Side-chain substitutions in a minibinder against an IS200-like transposase domain

A glutamate projects from a helix into the middle of the binding site, with nonpolar side chains nearby and the target's C-terminal tail off to one side. The target is a transposase IS200-like domain-containing protein from Planctomycetota, possibly a single domain of it, and the binder is a 63-residue helical miniprotein. All structures and binding effects described here are computed, and none has been measured.

Target sequence: MSHRKQIKHHHEPGHLHEFTFSTCCRRPLLTNDTWREKLAATLDVSNREFRFQLVAFVFMPEHLHLLTYPLDERPRFGEYLAHIKQPFSKQIKEILVESHSRLLEQLTVQERPGKSCFRFWQEGPGYDRNITSHNAIVSAIEYIHENPLRRGLCRRAVDWKWSSARYYLNVPPRQQEANLPFIHGLPDGALD

Starting binder sequence: DAEIEFLERIARAGPSDISPFILEAARSAKNDRSPRNLKLAVRLAERYLARRDDDDDDDDDRR

This is the structural model for those sequences.
């Protein structure tokens, strides 16, 4: 029955979640290694605070993909994402102010007459997909790690530092790298 | 075993339309035979083959 498929909401325990969100106007703002290191650190803090395990990720120049495994029965998705986006955006704003960067003006938007705000991230909820099958997990992993290849940024997935590809493909696999987020990998039994 | 032989065929002579990530995964699993790495590589290869529309020897009656 089709209604039983609708009971599988985004908050069902044991499911993986794929998030995608973009920089404002899809500007290629994630090209600075120091900024990507700060994003990785912020991601680690939010993962620990809200009890999300990182399965796979990629930082693209204008967006990122996260594949995550929430540990709590009722994960706080909105707060998790806000604790990634907002502290990082604040850090970048501070950098741009201190360096007197013209980019600060380009990323400051008028919400209404007399009110401006700094926008690093595209407004809106982004993309959140509840992953309900083993095939969908494998599809997400493939898509995430192939993204830089499809965009012509590298010839092999392992050549793009800013993804989990090396965690899965290096020999030996499952090594953590400095300045990348901590990767928990697939939950036990996820592909059984 | 049969899984390693399957992955070796994919890694050696994969079609030009096979994902570079799948080829990398197959070669990684051949070189490091950890069970999780092997299982992921097999699932990726199976998924690639299922997307092709000319497999007549599938036991689930592909179309």
């Amino acid at each position: 029955m089709s209604h039983r498929k609708q009971i599988k909401h985004h908050h069902e325990p044991g499911h993986l979640h794929e998030f995608t969100f973009s920089t404002c106007c899809r500007r290629p703002l994630l090209t600075n290694d120091t900024w990507r290191e700060k994003l990785a650190a912020t991601l680690d803090v939010s993962n620990r605070e809200f009890r999300f395990q990182l399965v796979a990720f990629v930082f693209m120049p204008e967006h990122l993909h996260l594949l995550t495994y929430p540990l709590d029965e009722r994960p706080r998705f909105g707060e998790y994402l806000a604790h990634i986006k907002q502290p990082f955006s604040k850090q970048i704003k501070e950098i741009l102010v201190e360096s007197h960067s013209r980019l600060l003006e380009q990323l400051t938007v008028q919400e209404r007459p007399g009110k401006s705000c700094f926008r690093f991230w595209q407004e809106g909820p982004g993309y959140d997909r509840n992953i309900t099958s083993h095939n969908a997990i494998v599809s997400a992993i493939e898509y995430i790690h192939e993204n830089p290849l499809r965009r012509g940024l590298c010839r092999r997935a392992v050549d793009w530092k800013w993804s989990s590809a090396r965690y899965y493909l290096n020999v030996p696999p499952r090594q953590q790298e400095a300045n990348l987020p901590f990767i928990h990998g697939l939950p036990d039994g996820a592909l059984d | 075993d049969a899984e390693i032989e399957f992955l070796e065929r994919i890694a050696r002579a994969g079609p030009s339309d096979i994902s570079p990530f799948i080829l990398e995964a197959a070669r990684s699993a051949k070189n490091d035979r950890s069970p999780r790495n092997l299982k992921l590589a097999v699932r990726l290869a199976e998924r690639y083959l299922a997307r092709r529309d000319d497999d007549d020897d599938d036991d689930d009656d592909r179309r």

The central glutamate is the target's Glu142. In the starting model, the binder's second helix lies against target residues from Glu142 to Leu169, while its third helix runs past Val138, Glu142, Tyr168 and the tail residues Leu191 and Asp192. Each design is made from the baseline, the best sequence up to that point, and compared with it. Substitutions always refer to the binder.

The first design combines S19N and R43A. The binder's Ser19, in a loop, hydrogen-bonds to the target's Glu146, while Arg43, in the third helix, rests on the target's Val138 and hydrogen-bonds to the backbone of Leu191. The result is a predicted loss in binding. No reliable pose emerges. Alanine cannot reach as far as arginine or offer its hydrogen bond, but either substitution could be responsible.

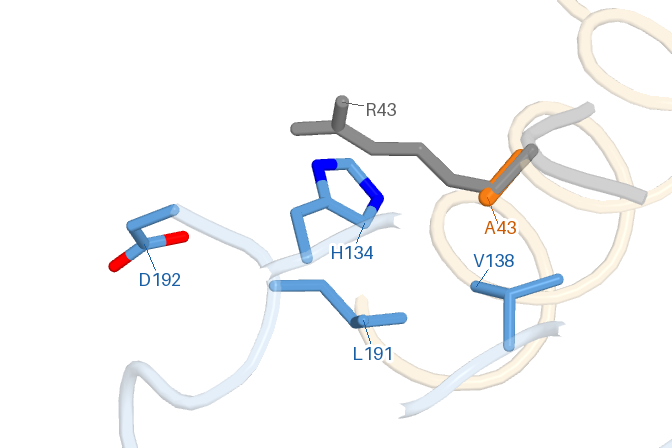
R43A near the target's Val138 and Leu191, with the old side chain in gray, the new one in orange and target residues in blue. Only one of the repeated predictions is pictured each time, with dashes for its possible hydrogen bonds; the text follows the consensus of the predictions, so the two can differ.

R43Q changes the same arginine on its own, at its contact with Val138 and the Leu191 backbone. This too gives a predicted loss, and the binder's placement is uncertain. Glutamine can donate hydrogen bonds, but it is shorter and uncharged, so it may fail to span the distance from the target's helix to its tail.

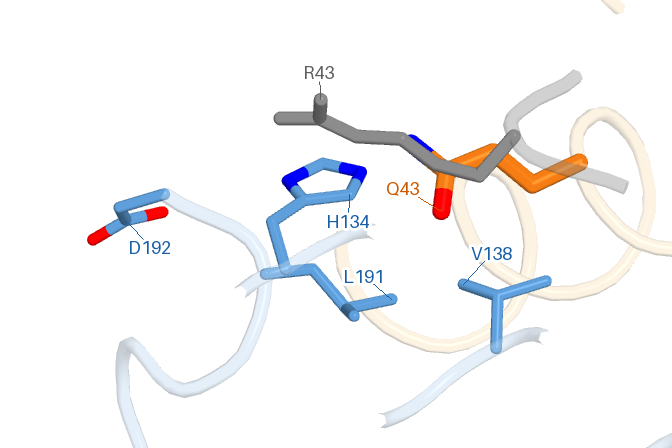
R43Q with the target's His134, Val138, Leu191 and Asp192.

L44P replaces a third-helix leucine that lies against the target's Val138 and Glu142. The design shows a predicted loss and has no dependable pose. Proline lacks the backbone amide hydrogen that a helix needs, so it probably distorts this helix as well as removing the leucine's nonpolar contact.

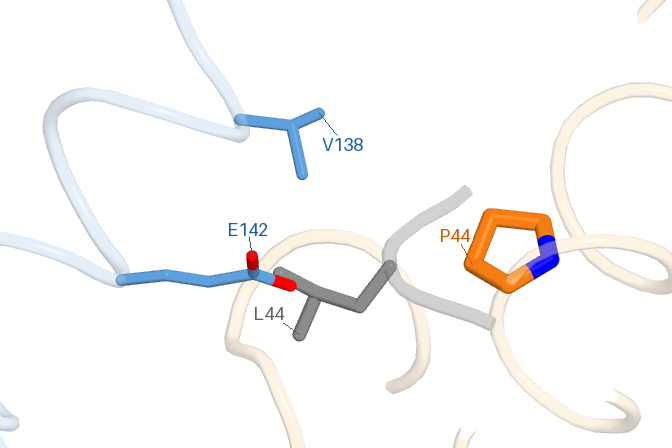
L44P beside the target's Val138 and Glu142.

E24P and R51Q are made together. Glu24, in the second helix, sits against the target's Arg156, Ala157 and Leu169 and hydrogen-bonds to the backbone of Ala157 and Val158. Arg51, in the third, forms a salt bridge with Glu142. A predicted loss follows, with no trustworthy model of the complex. The pair removes polar links from both helices and puts a proline into one, and these effects cannot be separated.

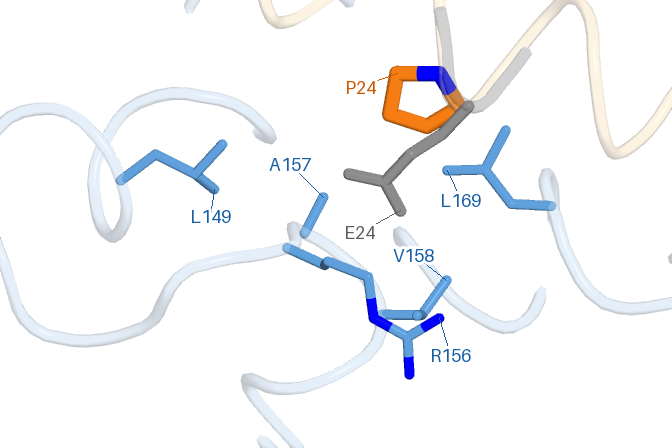
E24P overlaid on the baseline pose, near the target's Arg156, Ala157, Val158 and Leu169.

D32N alters the loop between the second and third helices, where Asp32 only grazes the target's Val171 and Pro173. It produces a predicted gain and becomes the baseline. Asn32 lightly touches Asn170, and elsewhere the binder's Ile22 now meets Glu142. Removing a negative charge while keeping the side chain's size may let the loop settle differently, although so faint a contact does not explain the gain.

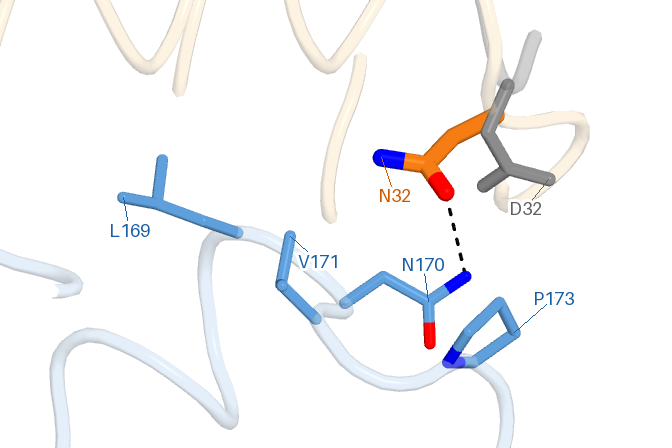
D32N beside the target's Leu169, Asn170, Val171 and Pro173.

L40N acts on the third helix, where Leu40 in the new baseline nestles among the target's Ile141, Tyr168 and Leu191. The predicted loss is large. The model no longer places the binder with confidence. Asparagine is close to leucine in size, but its polar amide is probably a poor partner for this hydrophobic patch.

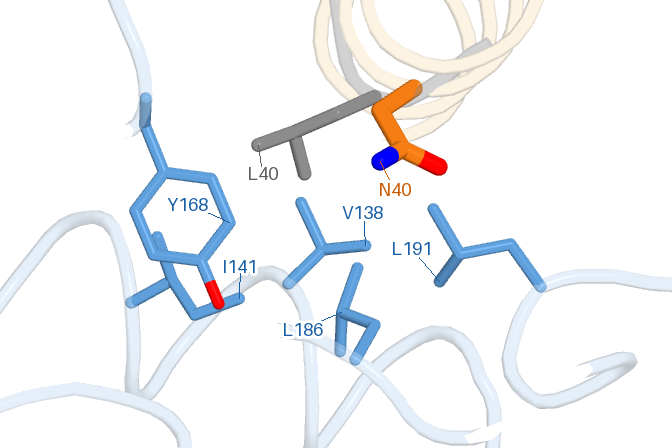
L40N overlaid on the baseline pose, among the target's Ile141, Tyr168 and Leu191.

E24I puts a branched hydrocarbon in place of the glutamate that contacts Arg156, Ala157 and Leu169 and bonds to the target's backbone. It brings a large predicted loss, and no convincing pose is found. Isoleucine could in principle lie against Leu169, but it cannot accept hydrogen bonds, which suggests that nonpolar contact alone is insufficient here.

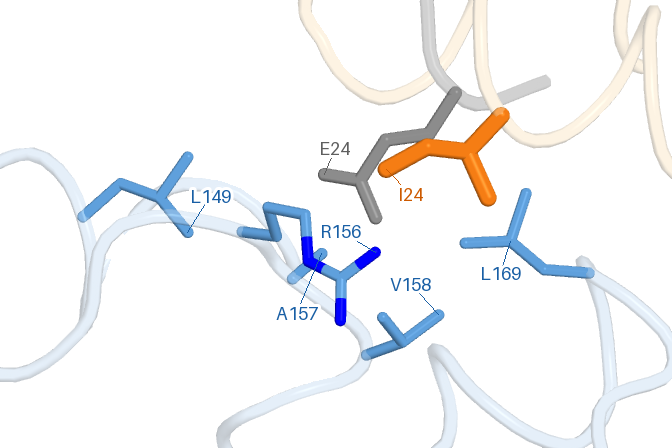
E24I overlaid on the baseline pose, near the target's Ala157, Val158 and Leu169.

L40E introduces a negative charge at the leucine that contacts Ile141, Tyr168 and Leu191. A large predicted loss results, leaving the binding geometry unresolved. A carboxylate here would have to give up water without finding a compensating charge in the patch. As with asparagine, the likely problem is a polar group in a nonpolar setting.

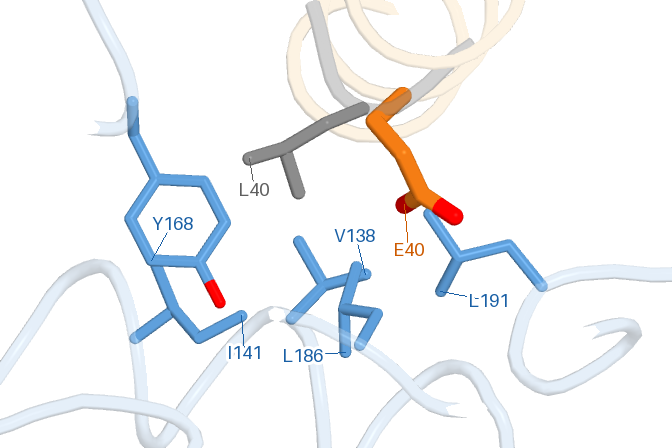
L40E overlaid on the baseline pose, with the target's Val138, Ile141, Tyr168, Leu186 and Leu191.

The next design pairs E24T with L44E, changing the glutamate bonded to the backbone of Ala157 and Val158 and the leucine resting on Val138 and Glu142. Together they cause a large predicted loss, without a reliable pose. Threonine is probably too short to keep the backbone bonds, and a glutamate at position 44 would face the like charge of Glu142. Either or both could account for the result.

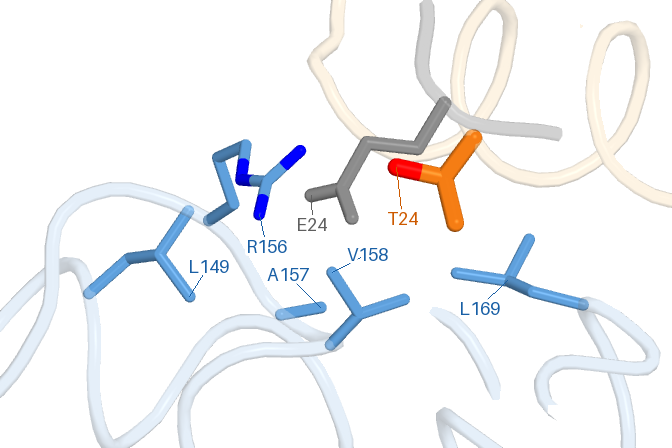
E24T overlaid on the baseline pose, near the target's Arg156, Ala157 and Val158.

R43F puts an aromatic ring in place of the arginine, which in this baseline lies along both Val138 and Leu191 and still bonds to the Leu191 backbone. The outcome is a predicted loss, with the binder's position in doubt. Phenylalanine offers nonpolar surface but no hydrogen-bond donor. Taken with the glutamine result, this suggests that the position needs both length and a polar, perhaps positive, tip.

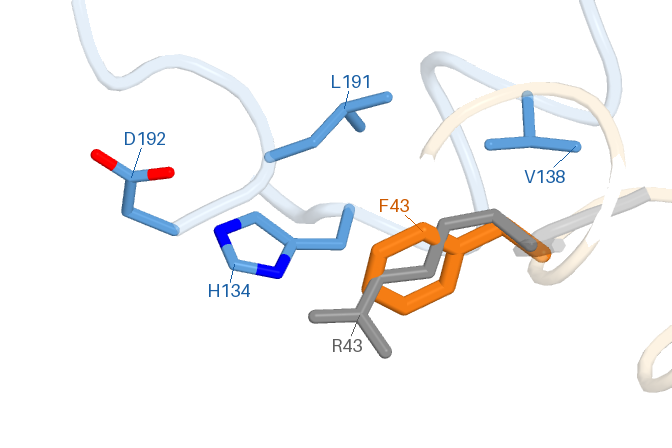
R43F with the target's His134, Val138, Leu191 and Asp192.

L40P places proline at the leucine held by Ile141, Tyr168 and Leu191. This design suffers a large predicted loss and yields no credible complex. Although proline is nonpolar, its compact ring is unlikely to fill the space that leucine does, and it may bend the helix. Like asparagine and glutamate, it fails to present a sizeable hydrophobic side chain.

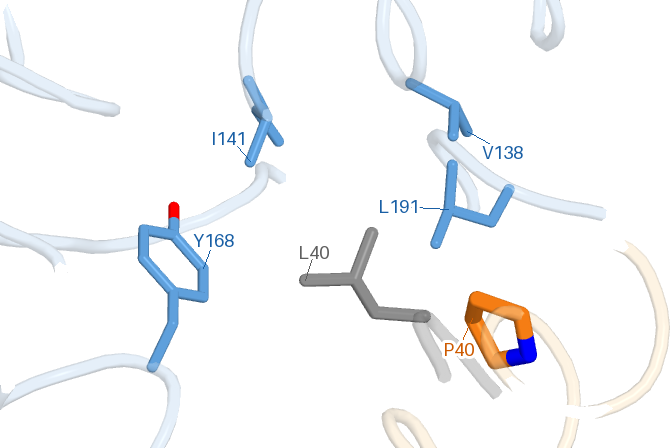
L40P overlaid on the baseline pose, near the target's Val138, Ile141, Tyr168 and Leu191.

E24K and R51E reverse two charges at once, at the glutamate bonded to the Ala157 and Val158 backbone and at the arginine paired with Glu142. The combination gives a large predicted loss, and its pose is undetermined. Lysine cannot accept the backbone hydrogen bonds and would sit near the target's Arg156, while Glu51 would be expected to repel Glu142. Their separate contributions are unknown.

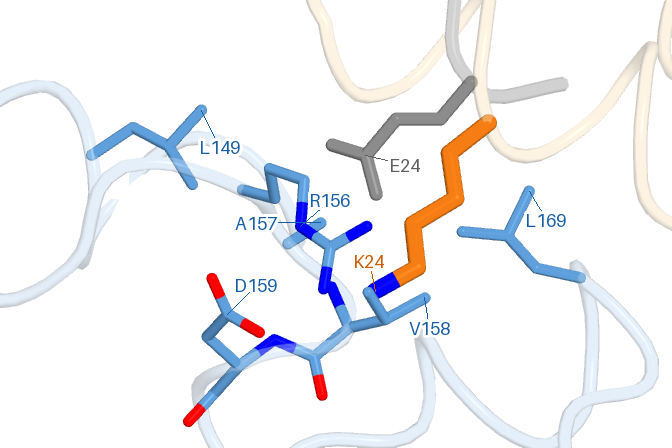
E24K overlaid on the baseline pose, near the target's Arg156, Ala157, Val158 and Asp159.

R36E and D54R reverse two charges in the third helix. In the baseline, Arg36 leans on the target's Leu186 and forms a salt bridge with Asp188, whereas Asp54 has no lasting contact with the target. The pair delivers a predicted gain, and both substitutions are carried forward. Glu36 only brushes Leu191, and Arg54 also makes no persistent contact. These contacts do not explain the gain, which comes despite the lost salt bridge and cannot be assigned to either substitution.

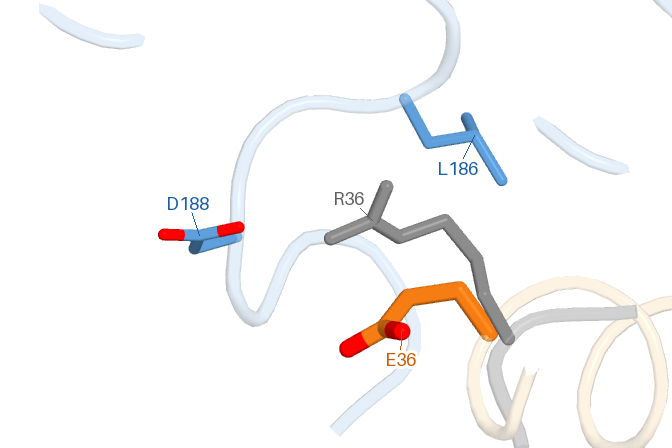
R36E beside the target's Leu186 and Asp188.

E24Y installs a bulky ring at the glutamate that fits against Arg156, Ala157 and Leu169 and bonds to the nearby backbone. There is a large predicted loss, and the binder has no well-defined placement. Tyrosine carries a hydroxyl, but its size and shape probably keep it from reproducing the carboxylate's hydrogen bonds, a shortcoming it would share with every other replacement tried here.

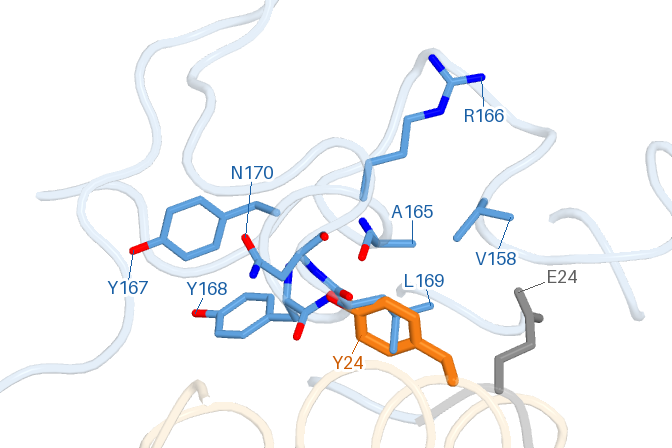
E24Y overlaid on the baseline pose, with the target's Val158 and the stretch from Ala165 to Asn170.

K39Y changes a third-helix lysine that lies on the target's Leu191 and forms a salt bridge with Asp192. The substitution leads to a large predicted loss, with no secure pose. Tyrosine might cover the leucine but cannot pair its charge with the aspartate. Lysine appears to suit the tail because it has both a hydrocarbon stem and a positive end.

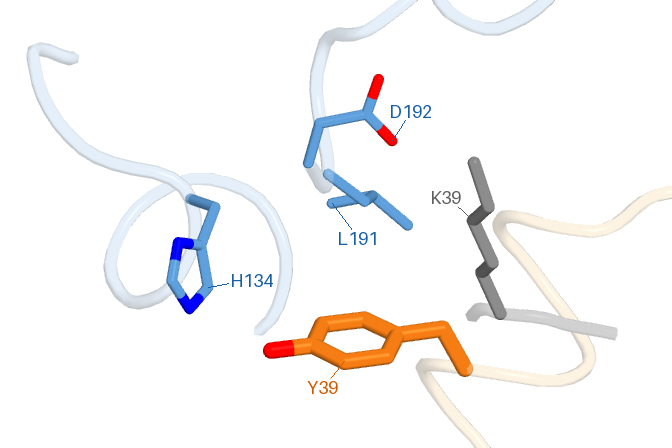
K39Y overlaid on the baseline pose, near the target's His134, Leu191 and Asp192.

F21K replaces the second-helix phenylalanine that is surrounded by the target's Ile141, Glu142, His145, Glu146, Ala157, Ala165 and Leu169. The change incurs a large predicted loss, and the complex cannot be modelled with confidence. The two glutamates might seem to invite a lysine, but the pocket probably depends on a broad, flat ring to cover its nonpolar surfaces.

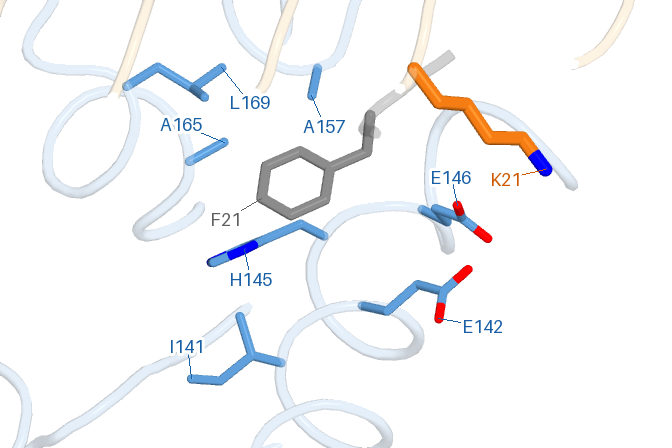
F21K overlaid on the baseline pose, among the target's Glu142, His145, Glu146, Ala157 and Leu169.

N37G removes the side chain of a third-helix asparagine that rests against the target's Tyr168. The predicted gain is large, and the substitution is kept. Gly37 makes only marginal contact with Tyr168, but the binder's Ala25 now meets Leu169, Ser34 meets Asn170, and Glu36 hydrogen-bonds to Tyr167. In exchange, Pro20 leaves Leu149, Phe21 leaves Ile141, and a backbone hydrogen bond between Asn31 and Asn170 disappears. Glycine usually weakens a helix, but here the freed space may let the binder seat more closely around Tyr168.

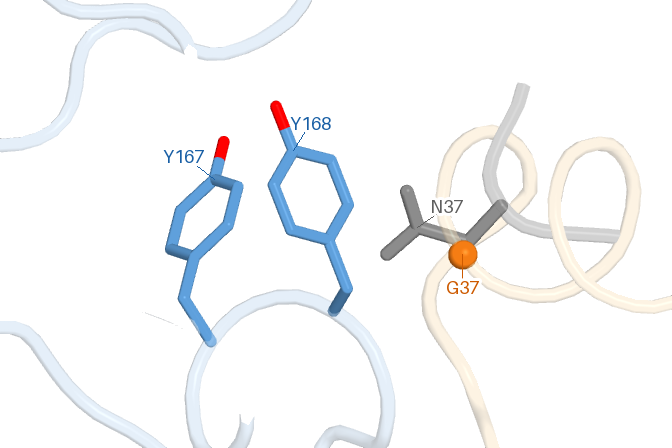
N37G beside the target's Tyr167 and Tyr168.

This design is the best overall. It carries D32N, R36E, N37G and D54R, shows a large predicted gain over the starting binder, and has a confidently modelled interface. In it, Asn32 hydrogen-bonds to the backbone of the target's Tyr168, and Glu36 also lies against Tyr168, Gly185 and Leu186, bonding to the Leu186 backbone.

Final binder sequence: DAEIEFLERIARAGPSDISPFILEAARSAKNNRSPEGLKLAVRLAERYLARRDRDDDDDDDRR

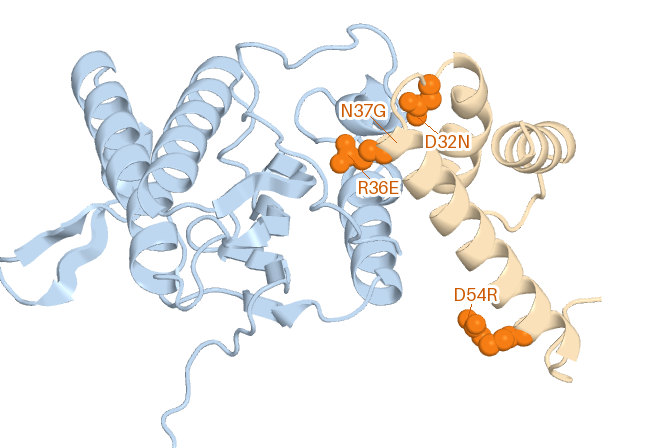
The whole final complex, with the target in pale blue, the binder in pale orange and side chains that differ from the start as orange spheres.

For this target, the predictions favor keeping two hydrophobic anchors on the binder: an aromatic ring at position 21, between His145, Ala157 and Leu169, and a leucine at position 40, against Ile141, Tyr168 and Leu191. They favor glutamate at position 24 for the backbone of Ala157 and Val158, and long, positive side chains at positions 39 and 43 for the tail at Leu191 and Asp192. Around Glu142, the best model retains Leu44 and salt bridges from Arg47 and Arg51. The support there is thinner, since Leu44 is replaced on its own only by proline, Arg51 changes only in pairs, and Arg47 is untested.

The predicted gains come from the region linking the two helices and from a paired charge reversal: asparagine at position 32, glycine at 37 beside Tyr168, and glutamate at 36 together with arginine at 54. The predictions argue against proline in the contacting helices, polar or charged groups at the hydrophobic anchors, and exchanging the charged side chains at positions 24, 39 and 43 for nonpolar or aromatic bulk.